# Antibody substitutions at a cysteine-bearing loop of a DUF2200 protein

A lone cysteine, set in a loop beside a glycine and a tyrosine, marked the binding site on the DUF2200 domain-containing protein of Cyclobacterium qasimii. Next to this loop lay a helical surface of mixed hydrophobic and polar character.

Target sequence: MHQVIEWLTGYDEKQQQALIASKATFETFFQQATLNPNVHLIKGLICGYRVEEITNQLTQQVRWLNKLVDELAKGKKMEKIMRVN

The binder was an antibody Fv, with a heavy chain (HC) and a light chain (LC).

Starting design: VH: EVQLVESGGGVVQPGRSLRLSCAASGFTFSSSHMHWVRQAPGKGLEWVAVILYDGSEKYYADSVKGRFTISRDNSKSTLYLQMNNLRAEDTAVYYCAREELLESYSEGLLNNVLLYWGQGTLVTVSS VL: QSVLTQPPSVSAAPGQKVTISCSGSSSIIAFYEISWYQQLPGTAPKLLIYDNSSRLSGIPDRFSGSKSGTSATLGITGLQTGDEADYYCGTAGSSDPFFVFGGGTKLTVL

Backbone model:
């Protein structure tokens, strides 16, 4: 879990714990993130919508996270979750 | 005014089939994901199925997979639920519900919610 | 996906306050927006709260929502006899199941 969040956002485990403890909104969480340059490789359905087709920026960022977390929960290997060119 | 009206409920014997309909009006039907949600007498809400706005994908609760089929006819603004091999535990009020994407005022995040519901139609599976 | 757990019932007198909890795994509660639905006796459910704390237009401000960790909470202040209903939390959580409801909480106003 922490590794997926770190890949997506650049936050290490301590930063993740601090943001959770502060009860940061998704807006605050993603405004301060350093998004992985390979986020454009995250594709597929989550919450009924294809993540690559979402135009609202914050919603897309949250659905990137949701998509990766769902893949992890369904047993996808970490090497395949962490997209590479 | 958005309206959803379910029909086709009734009393059927176990192992039989029933087809429910939901007539939609007051919105662009082809722009919305549509859901079936059921409620057994005296019990809570159970999500049953969803069909995407264009009919391209369908998803089902484990309790109904292989027995129920959701479908839609966008030209008639109508949602359907074909229920085969009915069991006593399928006895419930069946609601159709329209999914809406609501933007939150606090952070601008689009939320998937079931905003509009029909009145429900009762299905009783009894010998 | 994880089941959303609610207390089966809560009660309080008119004018008082109640809270209704909705708990689940951190993979659901922490990562997805929680919505709250009211079902008055003999009627279809109706949306009250979305995005954890946003009230739908027309819902009185005595209804409130919050989320913390693995739990979401619906708060109702100034209880009225007309608030007697079943309350459900819900979320669009993953592609399987596509939508999830909590077990529901019966509110009795005595």
């Amino acid at each position: 879990m922490h590794q997926v969040i770190e890949w997506l956002t650049g936050y290490d485990e301590k930063q993740q714990q601090a943001l959770i403890a502060s009860k940061a909104t998704f807006e605050t969480f993603f405004q301060q993130a350093t998004l992985n340059p390979n986020v454009h490789l995250i594709k597929g359905l989550i919450c009924g919508y294809r993540v690559e087709e979402i135009t609202n920026q914050l919603t897309q960022q949250v659905r990137w996270l949701n998509k990766l977390v769902d893949e992890l929960a369904k047993g996808k290997k970490m090497e395949k979750i962490m997209r590479v060119n | 005014e958005v309206q959803l009206v379910e029909s086709g409920g009734g009393v059927v014997q176990p192992g039989r089939s029933l087809r429910l309909s939901c007539a939609a009006s007051g919105f662009t039907f082809s722009s919305s994901h549509m859901h079936w949600v059921r409620q057994a007498p005296g019990k809570g809400l159970e999500w049953v199925a969803v069909i995407l706005y264009d009919g391209s994908e369908k998803y089902y609760a484990d309790s109904v997979k292989g027995r129920f089929t959701i479908s839609r006819d966008n030209s008639k603004s109508t949602l359907y639920l074909q229920m085969n091999n009915l069991r006593a535990e399928d006895t419930a009020v069946y609601y159709c519900a329209r999914e809406e994407l609501l933007e939150s005022y606090s952070e601008g995040l689009l939320n998937n919610v079931l905003l509009y519901w029909g009145q429900g139609t009762l299905v009783t599976v009894s010998s | 996906q994880s089941v959303l757990t609610q207390p089966p019932s809560v009660s309080a007198a008119p004018g008082q306050k109640v809270t209704i909890s909705c708990s689940g795994s951190s993979s659901i509660i922490a990562f997805y927006e929680i919505s709250w639905y009211q079902q008055l006796p003999g009627t279809a459910p109706k949306l009250l709260i979305y995005d954890n704390s946003s009230r739908l237009s027309g819902i009185p401000d005595r209804f409130s929502g919050s989320k913390s960790g693995t739990s979401a909470t619906l708060g109702i202040t100034g209880l009225q006899t007309g608030d007697e209903a079943d309350y459900y939390c819900g979320t669009a959580g993953s592609s399987d199941p596509f939508f999830v409801f909590g077990g529901g909480t019966k509110l009795t106003v005595l």

Numbering runs sequentially along each chain. All structures and outcomes were computed, and none was tested experimentally. Each round altered the working design, the best found up to that point.

## Round 1: HC L101F/L110I

In CDR-H3, HC L101 lay against target Y49, while HC L110 rested on target N56 and T59 and hydrogen-bonded through its backbone to T59 and R63. The L101F/L110I pair was predicted to weaken binding greatly. No reliable pose emerged. A rigid ring or a β-branched side chain may have fitted poorly where leucine had served.

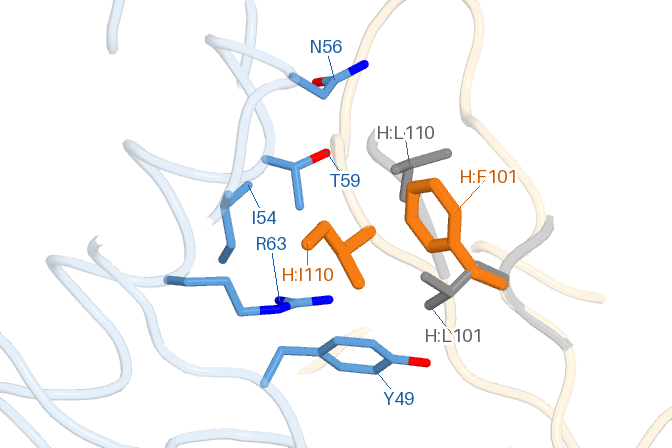
HC L101F/L110I near target Y49, N56, T59 and R63, overlaid on the earlier pose, with old side chains gray, new ones orange and target residues blue. In every panel, a dashed line is a polar contact in that particular model; the text goes by what most predictions agree on, which may be fewer bonds.

## Round 2: HC Y59D and LC Y32N

HC Y59 (CDR-H2) covered target L45, and LC Y32 (CDR-L1) met target C47 and N66. The Y59D/Y32N variant looked like a far poorer binder in the prediction. Its placement was uncertain, plausibly because small polar groups could not replace rings against a largely nonpolar loop.

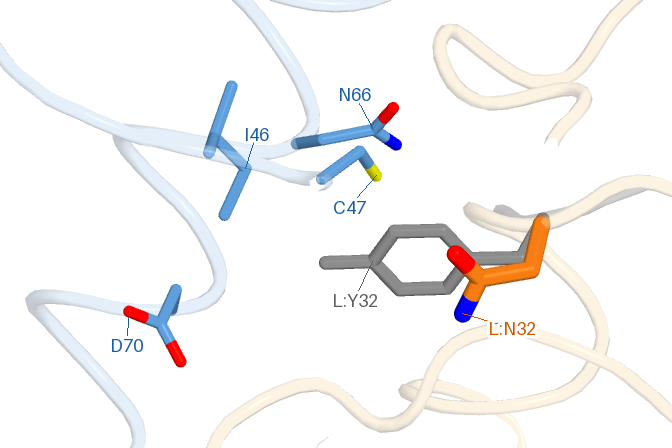
LC Y32N overlaid on the earlier pose, beside target I46, C47 and N66.

## Round 3: HC E99R and LC F98M

HC E99 (CDR-H3) grazed target C47 and Y49, and LC F98 (CDR-L3) lay on target C47 and G48. Swapped into the working design, E99R/F98M severely impaired predicted binding. The complex could not be modelled reliably. Reversing a charge near the target loop was a possible cause, though untested alone.

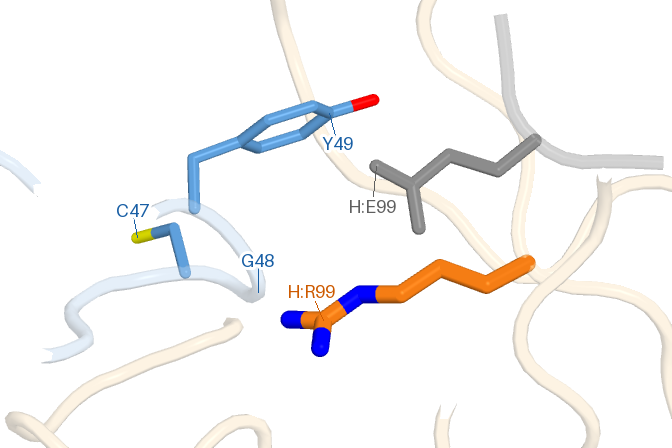
HC E99R with target C47, G48 and Y49.

## Round 4: HC L110Y and LC E33S

HC L110 sat on target N56 and T59, and LC E33 (CDR-L1) formed a salt bridge with target R63. Together, L110Y/E33S worsened predicted binding and left the pose in doubt. Serine could not supply the arginine's countercharge, and tyrosine may have been too bulky.

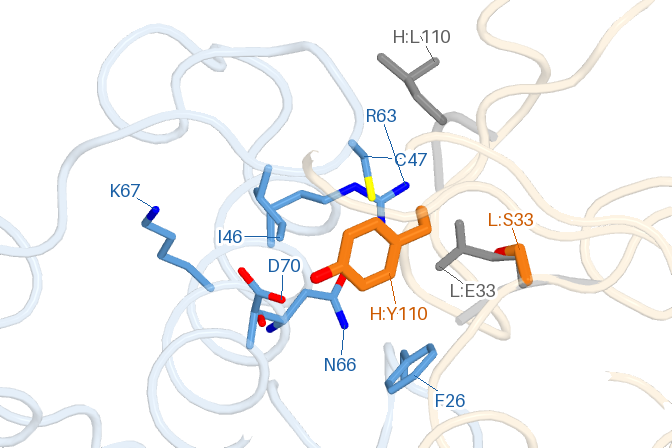
HC L110Y and LC E33S overlaid on the earlier pose, near target C47, R63 and N66.

## Round 5: HC L110I and LC F31R

LC F31 (CDR-L1) occupied a hydrophobic patch of target M1, I5, L65 and V69, its backbone bonded to target N66. With HC L110 also changed beside target T59, the L110I/F31R variant was predicted to bind much less well. No dependable pose was found. Burying a charge in that patch would probably be costly, although L110I may have contributed.

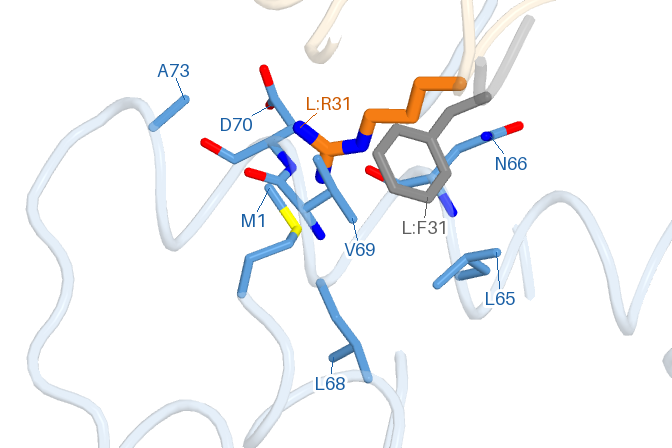
LC F31R overlaid on the earlier pose, near target M1, L65, N66 and V69.

## Round 6: LC F31W/S94Y

LC F31 filled the hydrophobic patch, whereas LC S94 (CDR-L3) only brushed target I46 and D70. Introducing F31W/S94Y sharply reduced predicted binding. The pose was again unresolved; either enlarged side chain might have crowded the interface.

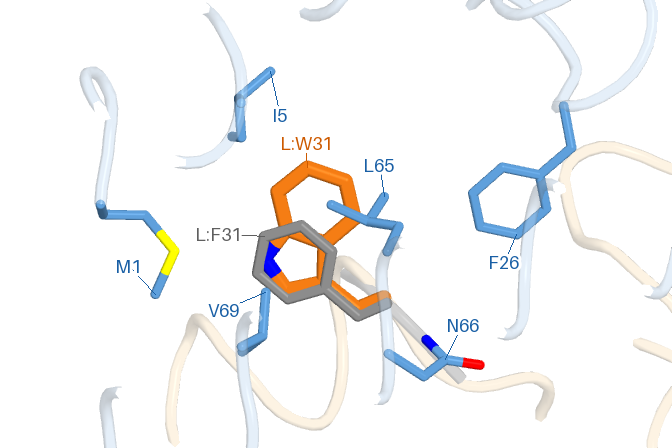
LC F31W overlaid on the earlier pose, among target M1, I5, L65 and V69.

## Round 7: LC F31I/D96Q

Here the ring of LC F31 was removed from target I5, L65 and V69, and LC D96 (CDR-L3), in faint contact with target K74, lost its charge. F31I/D96Q was expected to weaken binding greatly, and gave no trustworthy pose. Every replacement of F31 so far had fared badly, suggesting a need for its shape, but each had a companion substitution.

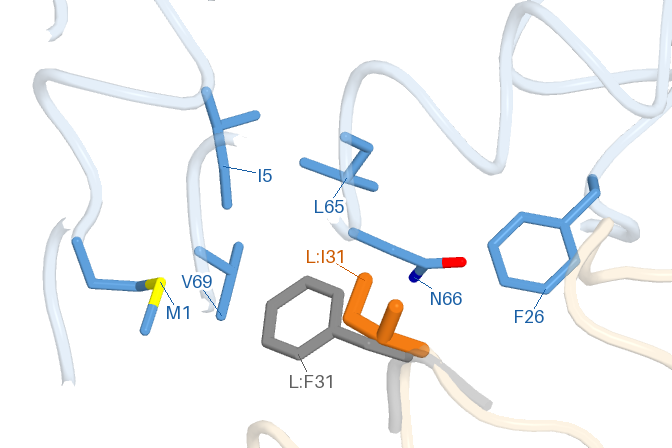
LC F31I overlaid on the earlier pose, among target I5, F26, L65 and V69.

## Round 8: HC L110Q and LC G93F

HC L110 leaned on target N56 and T59, while LC G93 (CDR-L3) had no persistent target contact. The L110Q/G93F variant looked like a better binder in the prediction and became the working design.

HC Q110 kept the leucine's contacts and added a backbone hydrogen bond to target Y49. LC F93 bonded backbone to backbone with target C47. Glutamine, unbranched near the backbone and polar at its tip, plausibly suited its polar neighbours, and replacing glycine may have steadied CDR-L3. Their contributions were not separated.

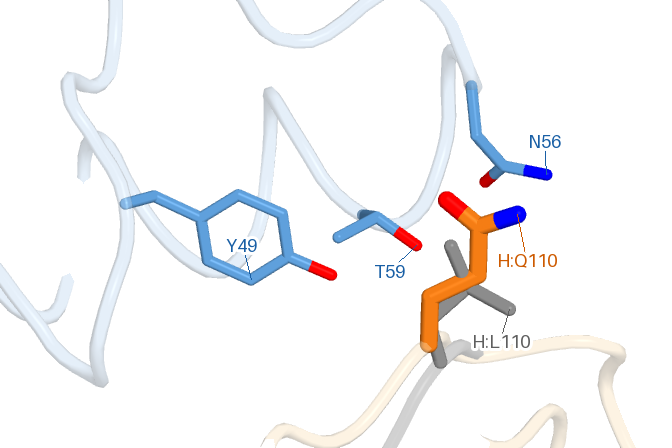
HC L110Q with target Y49, N56 and T59.

## Round 9: LC F93D/S94F

LC F93 now held the backbone of target C47, and LC S94 hydrogen-bonded to target K74. Placed in the working design, F93D/S94F greatly impaired predicted binding. No convincing pose remained. As in round 6, an aromatic at position 94 may have been too large, or aspartate may have been repelled by nearby target D70.

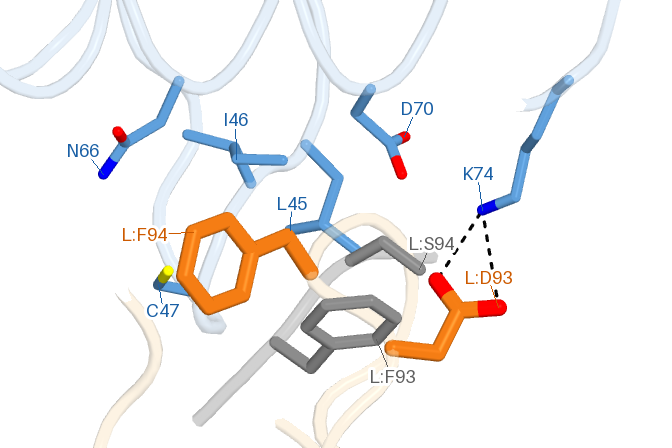
LC F93D/S94F near target C47, D70 and K74.

## Round 10: HC Q110L/N112Q and LC F93L

HC Q110 engaged target Y49, N56, T59 and R63. HC N112 (CDR-H3) and LC F93 both bonded to the target C47 backbone, with N112 also touching target G48. The Q110L/N112Q/F93L combination was predicted to worsen binding.

HC L110 retained only its backbone bonds to target T59 and R63. HC Q112 touched target C47 without a hydrogen bond, whereas LC L93 preserved its own. These losses apparently outweighed relief of a like-charge approach between HC E107 and target E27.

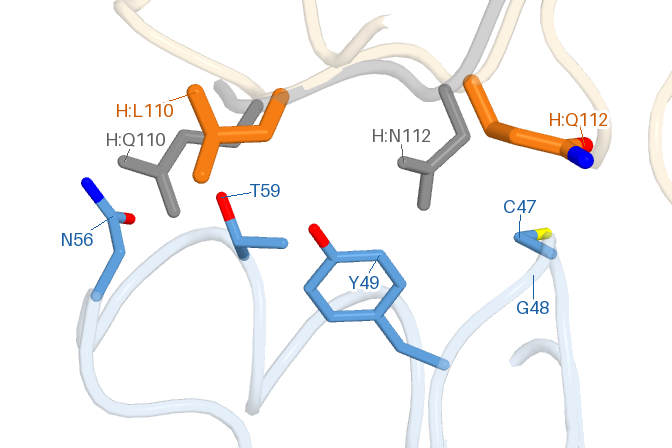
HC Q110L/N112Q with target C47, G48, Y49, N56 and T59.

## Round 11: HC Q110L/N112Q and LC I29A

The same HC substitutions, beside target T59 and C47, were combined with truncation of LC I29 (CDR-L1), which made no lasting target contact. The Q110L/N112Q/I29A variant was predicted to be a far weaker binder and lacked a reliable pose. Contacts did not explain the larger drop; I29 may have supported CDR-L1 from within.

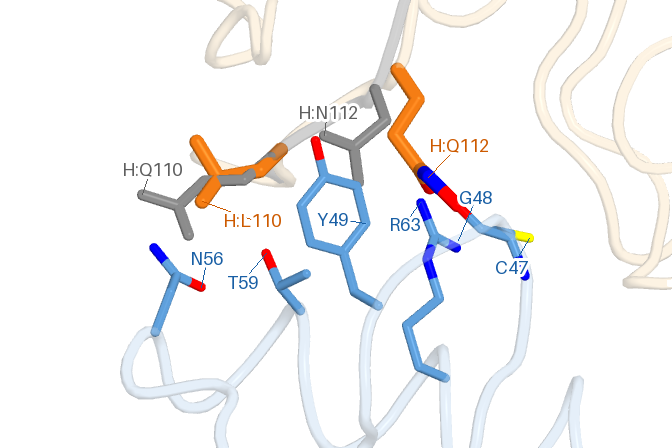
HC Q110L/N112Q near target C47, Y49, T59 and R63.

## Round 12: HC L52I and LC Y32K

HC L52 (CDR-H2) skimmed target L45 and R50, and LC Y32 rested on target C47. Swapping in L52I/Y32K greatly reduced predicted binding and left the placement uncertain. As in round 2, losing the ring beside the cysteine was a plausible cause.

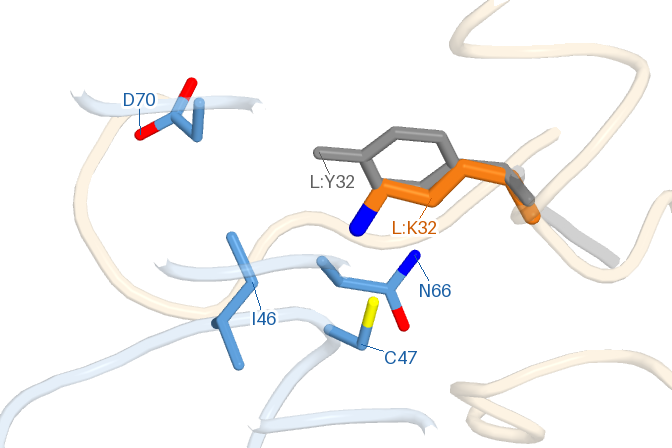
LC Y32K overlaid on the earlier pose, beside target I46, C47, N66 and D70.

## Round 13: LC A30L/Y32F

In CDR-L1, LC A30 lightly touched target F26, and LC Y32 still lay on target C47. A30L/Y32F improved predicted binding and was carried forward.

LC F32 packed against target I46, C47 and N66, while LC L30 had no consistent contact. Dropping the hydroxyl may have let the ring settle more closely, although an indirect effect of L30 could not be excluded.

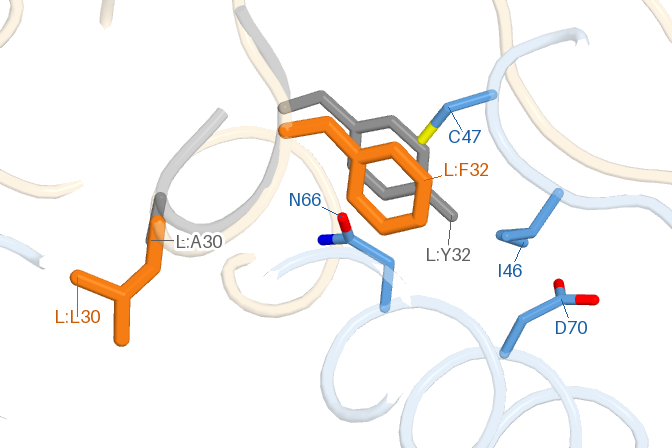
LC A30L/Y32F with target I46, C47, N66 and D70.

## Round 14: HC N112Q and LC F98P

HC N112 bonded to the target C47 backbone, and LC F98 now lay over target L45 and G48. The N112Q/F98P variant was predicted to be a better binder and replaced the working design.

HC Q112 kept that bond, packed on target Y49 and hydrogen-bonded to target R63; LC P98 merely grazed the loop. HC H33 and E99 engaged target Y49, and HC E57 packed on target R50, while the backbone bonds from HC Q110 to Y49 and LC F93 to C47 disappeared. The longer amide seemed to bridge loop and helix. Since N112Q had accompanied losses in rounds 10 and 11, any benefit probably depended on its neighbours.

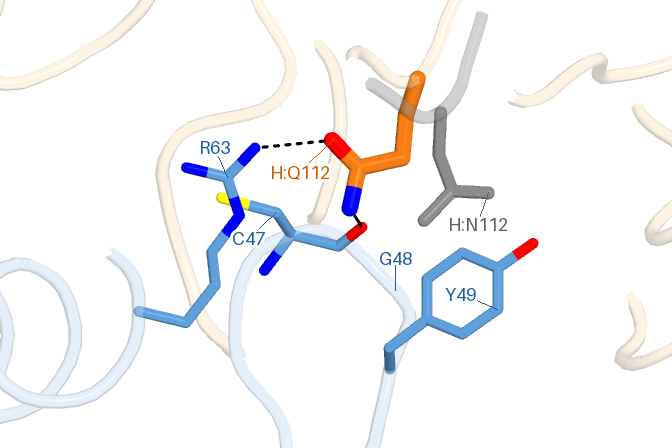
HC N112Q with target C47, G48, Y49 and R63.

## Round 15: HC L52W/Y59L/N111S

HC L52 had only glancing contact with target G48 and R50, HC Y59 covered target L45, and HC N111 (CDR-H3) brushed target R63. Swapped into the working design, L52W/Y59L/N111S boosted predicted binding and was kept.

HC W52 spread across target L45, G48, Y49 and R50 and hydrogen-bonded to the G48 backbone. HC L59 and S111 kept their predecessors' contacts, while HC L109 lost touch with target F26. The indole was the likeliest contributor, since glycine leaves backbone exposed to a flat ring, but it was not tested alone.

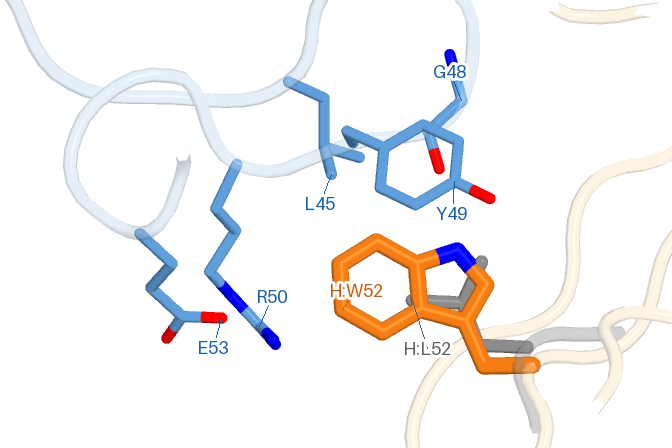
HC L52W with target L45, G48, Y49 and R50.

## Round 16: LC S27L/F31V/F32M

In CDR-L1, LC S27 grazed target M1 and V69. LC F31 lay on target I5, L65 and V69, with a backbone bond to N66, and LC F32 on target C47 and N66. S27L/F31V/F32M was predicted to worsen binding greatly.

LC L27 packed on target M1 and V69, but LC V31 shifted to target F26, L65 and N66 without the hydrogen bond, and LC M32 made no stable contact. The added packing apparently could not offset the loss of both rings.

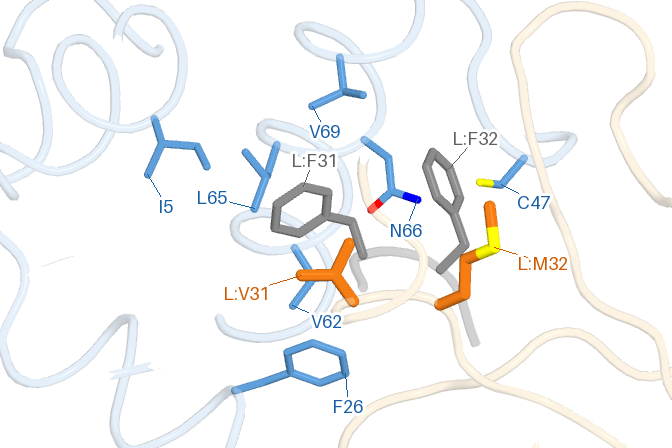
LC F31V/F32M with target I5, F26, C47, L65, N66 and V69.

## What the predictions favored

The round 15 design was best overall, with a confidently modelled interface and far better predicted binding than the start. It carried HC L52W/Y59L/L110Q/N111S/N112Q and LC A30L/Y32F/G93F/F98P.

Final design: VH: EVQLVESGGGVVQPGRSLRLSCAASGFTFSSSHMHWVRQAPGKGLEWVAVIWYDGSEKLYADSVKGRFTISRDNSKSTLYLQMNNLRAEDTAVYYCAREELLESYSEGLQSQVLLYWGQGTLVTVSS VL: QSVLTQPPSVSAAPGQKVTISCSGSSSIILFFEISWYQQLPGTAPKLLIYDNSSRLSGIPDRFSGSKSGTSATLGITGLQTGDEADYYCGTAFSSDPPFVFGGGTKLTVL

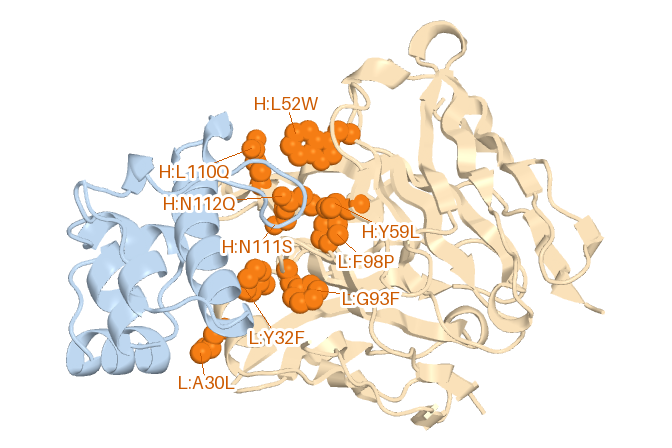
The final complex, with the target pale blue, the binder pale orange and side chains differing from the start as orange spheres.

At the target's L45–R50 loop, the predictions favored broad nonpolar cover and hydrogen bonds to exposed backbone. HC W52 supplied both, HC L59 and L101 covered target L45 and Y49, and LC F32 rested on target C47, whose backbone bonded to HC Q112 and LC S94.

On the helical surface, they favored phenylalanine at LC 31 against target I5, L65 and V69, and nonpolar packing from HC L109 on target T59 and V62. Glutamines at HC 110 and 112 suited the polar region around target N56, T59 and R63. Acidic HC E57 and LC E33 paired with target R50 and R63, respectively, and HC E99 bonded to target Y49.

The predictions disfavored variants that replaced LC F31, removed the ring at LC 32, put an aromatic at LC 94, placed isoleucine or tyrosine at HC 110, or gave up the acid at HC 99 or LC 33. Because substitutions always came in groups, each of these preferences remained an inference.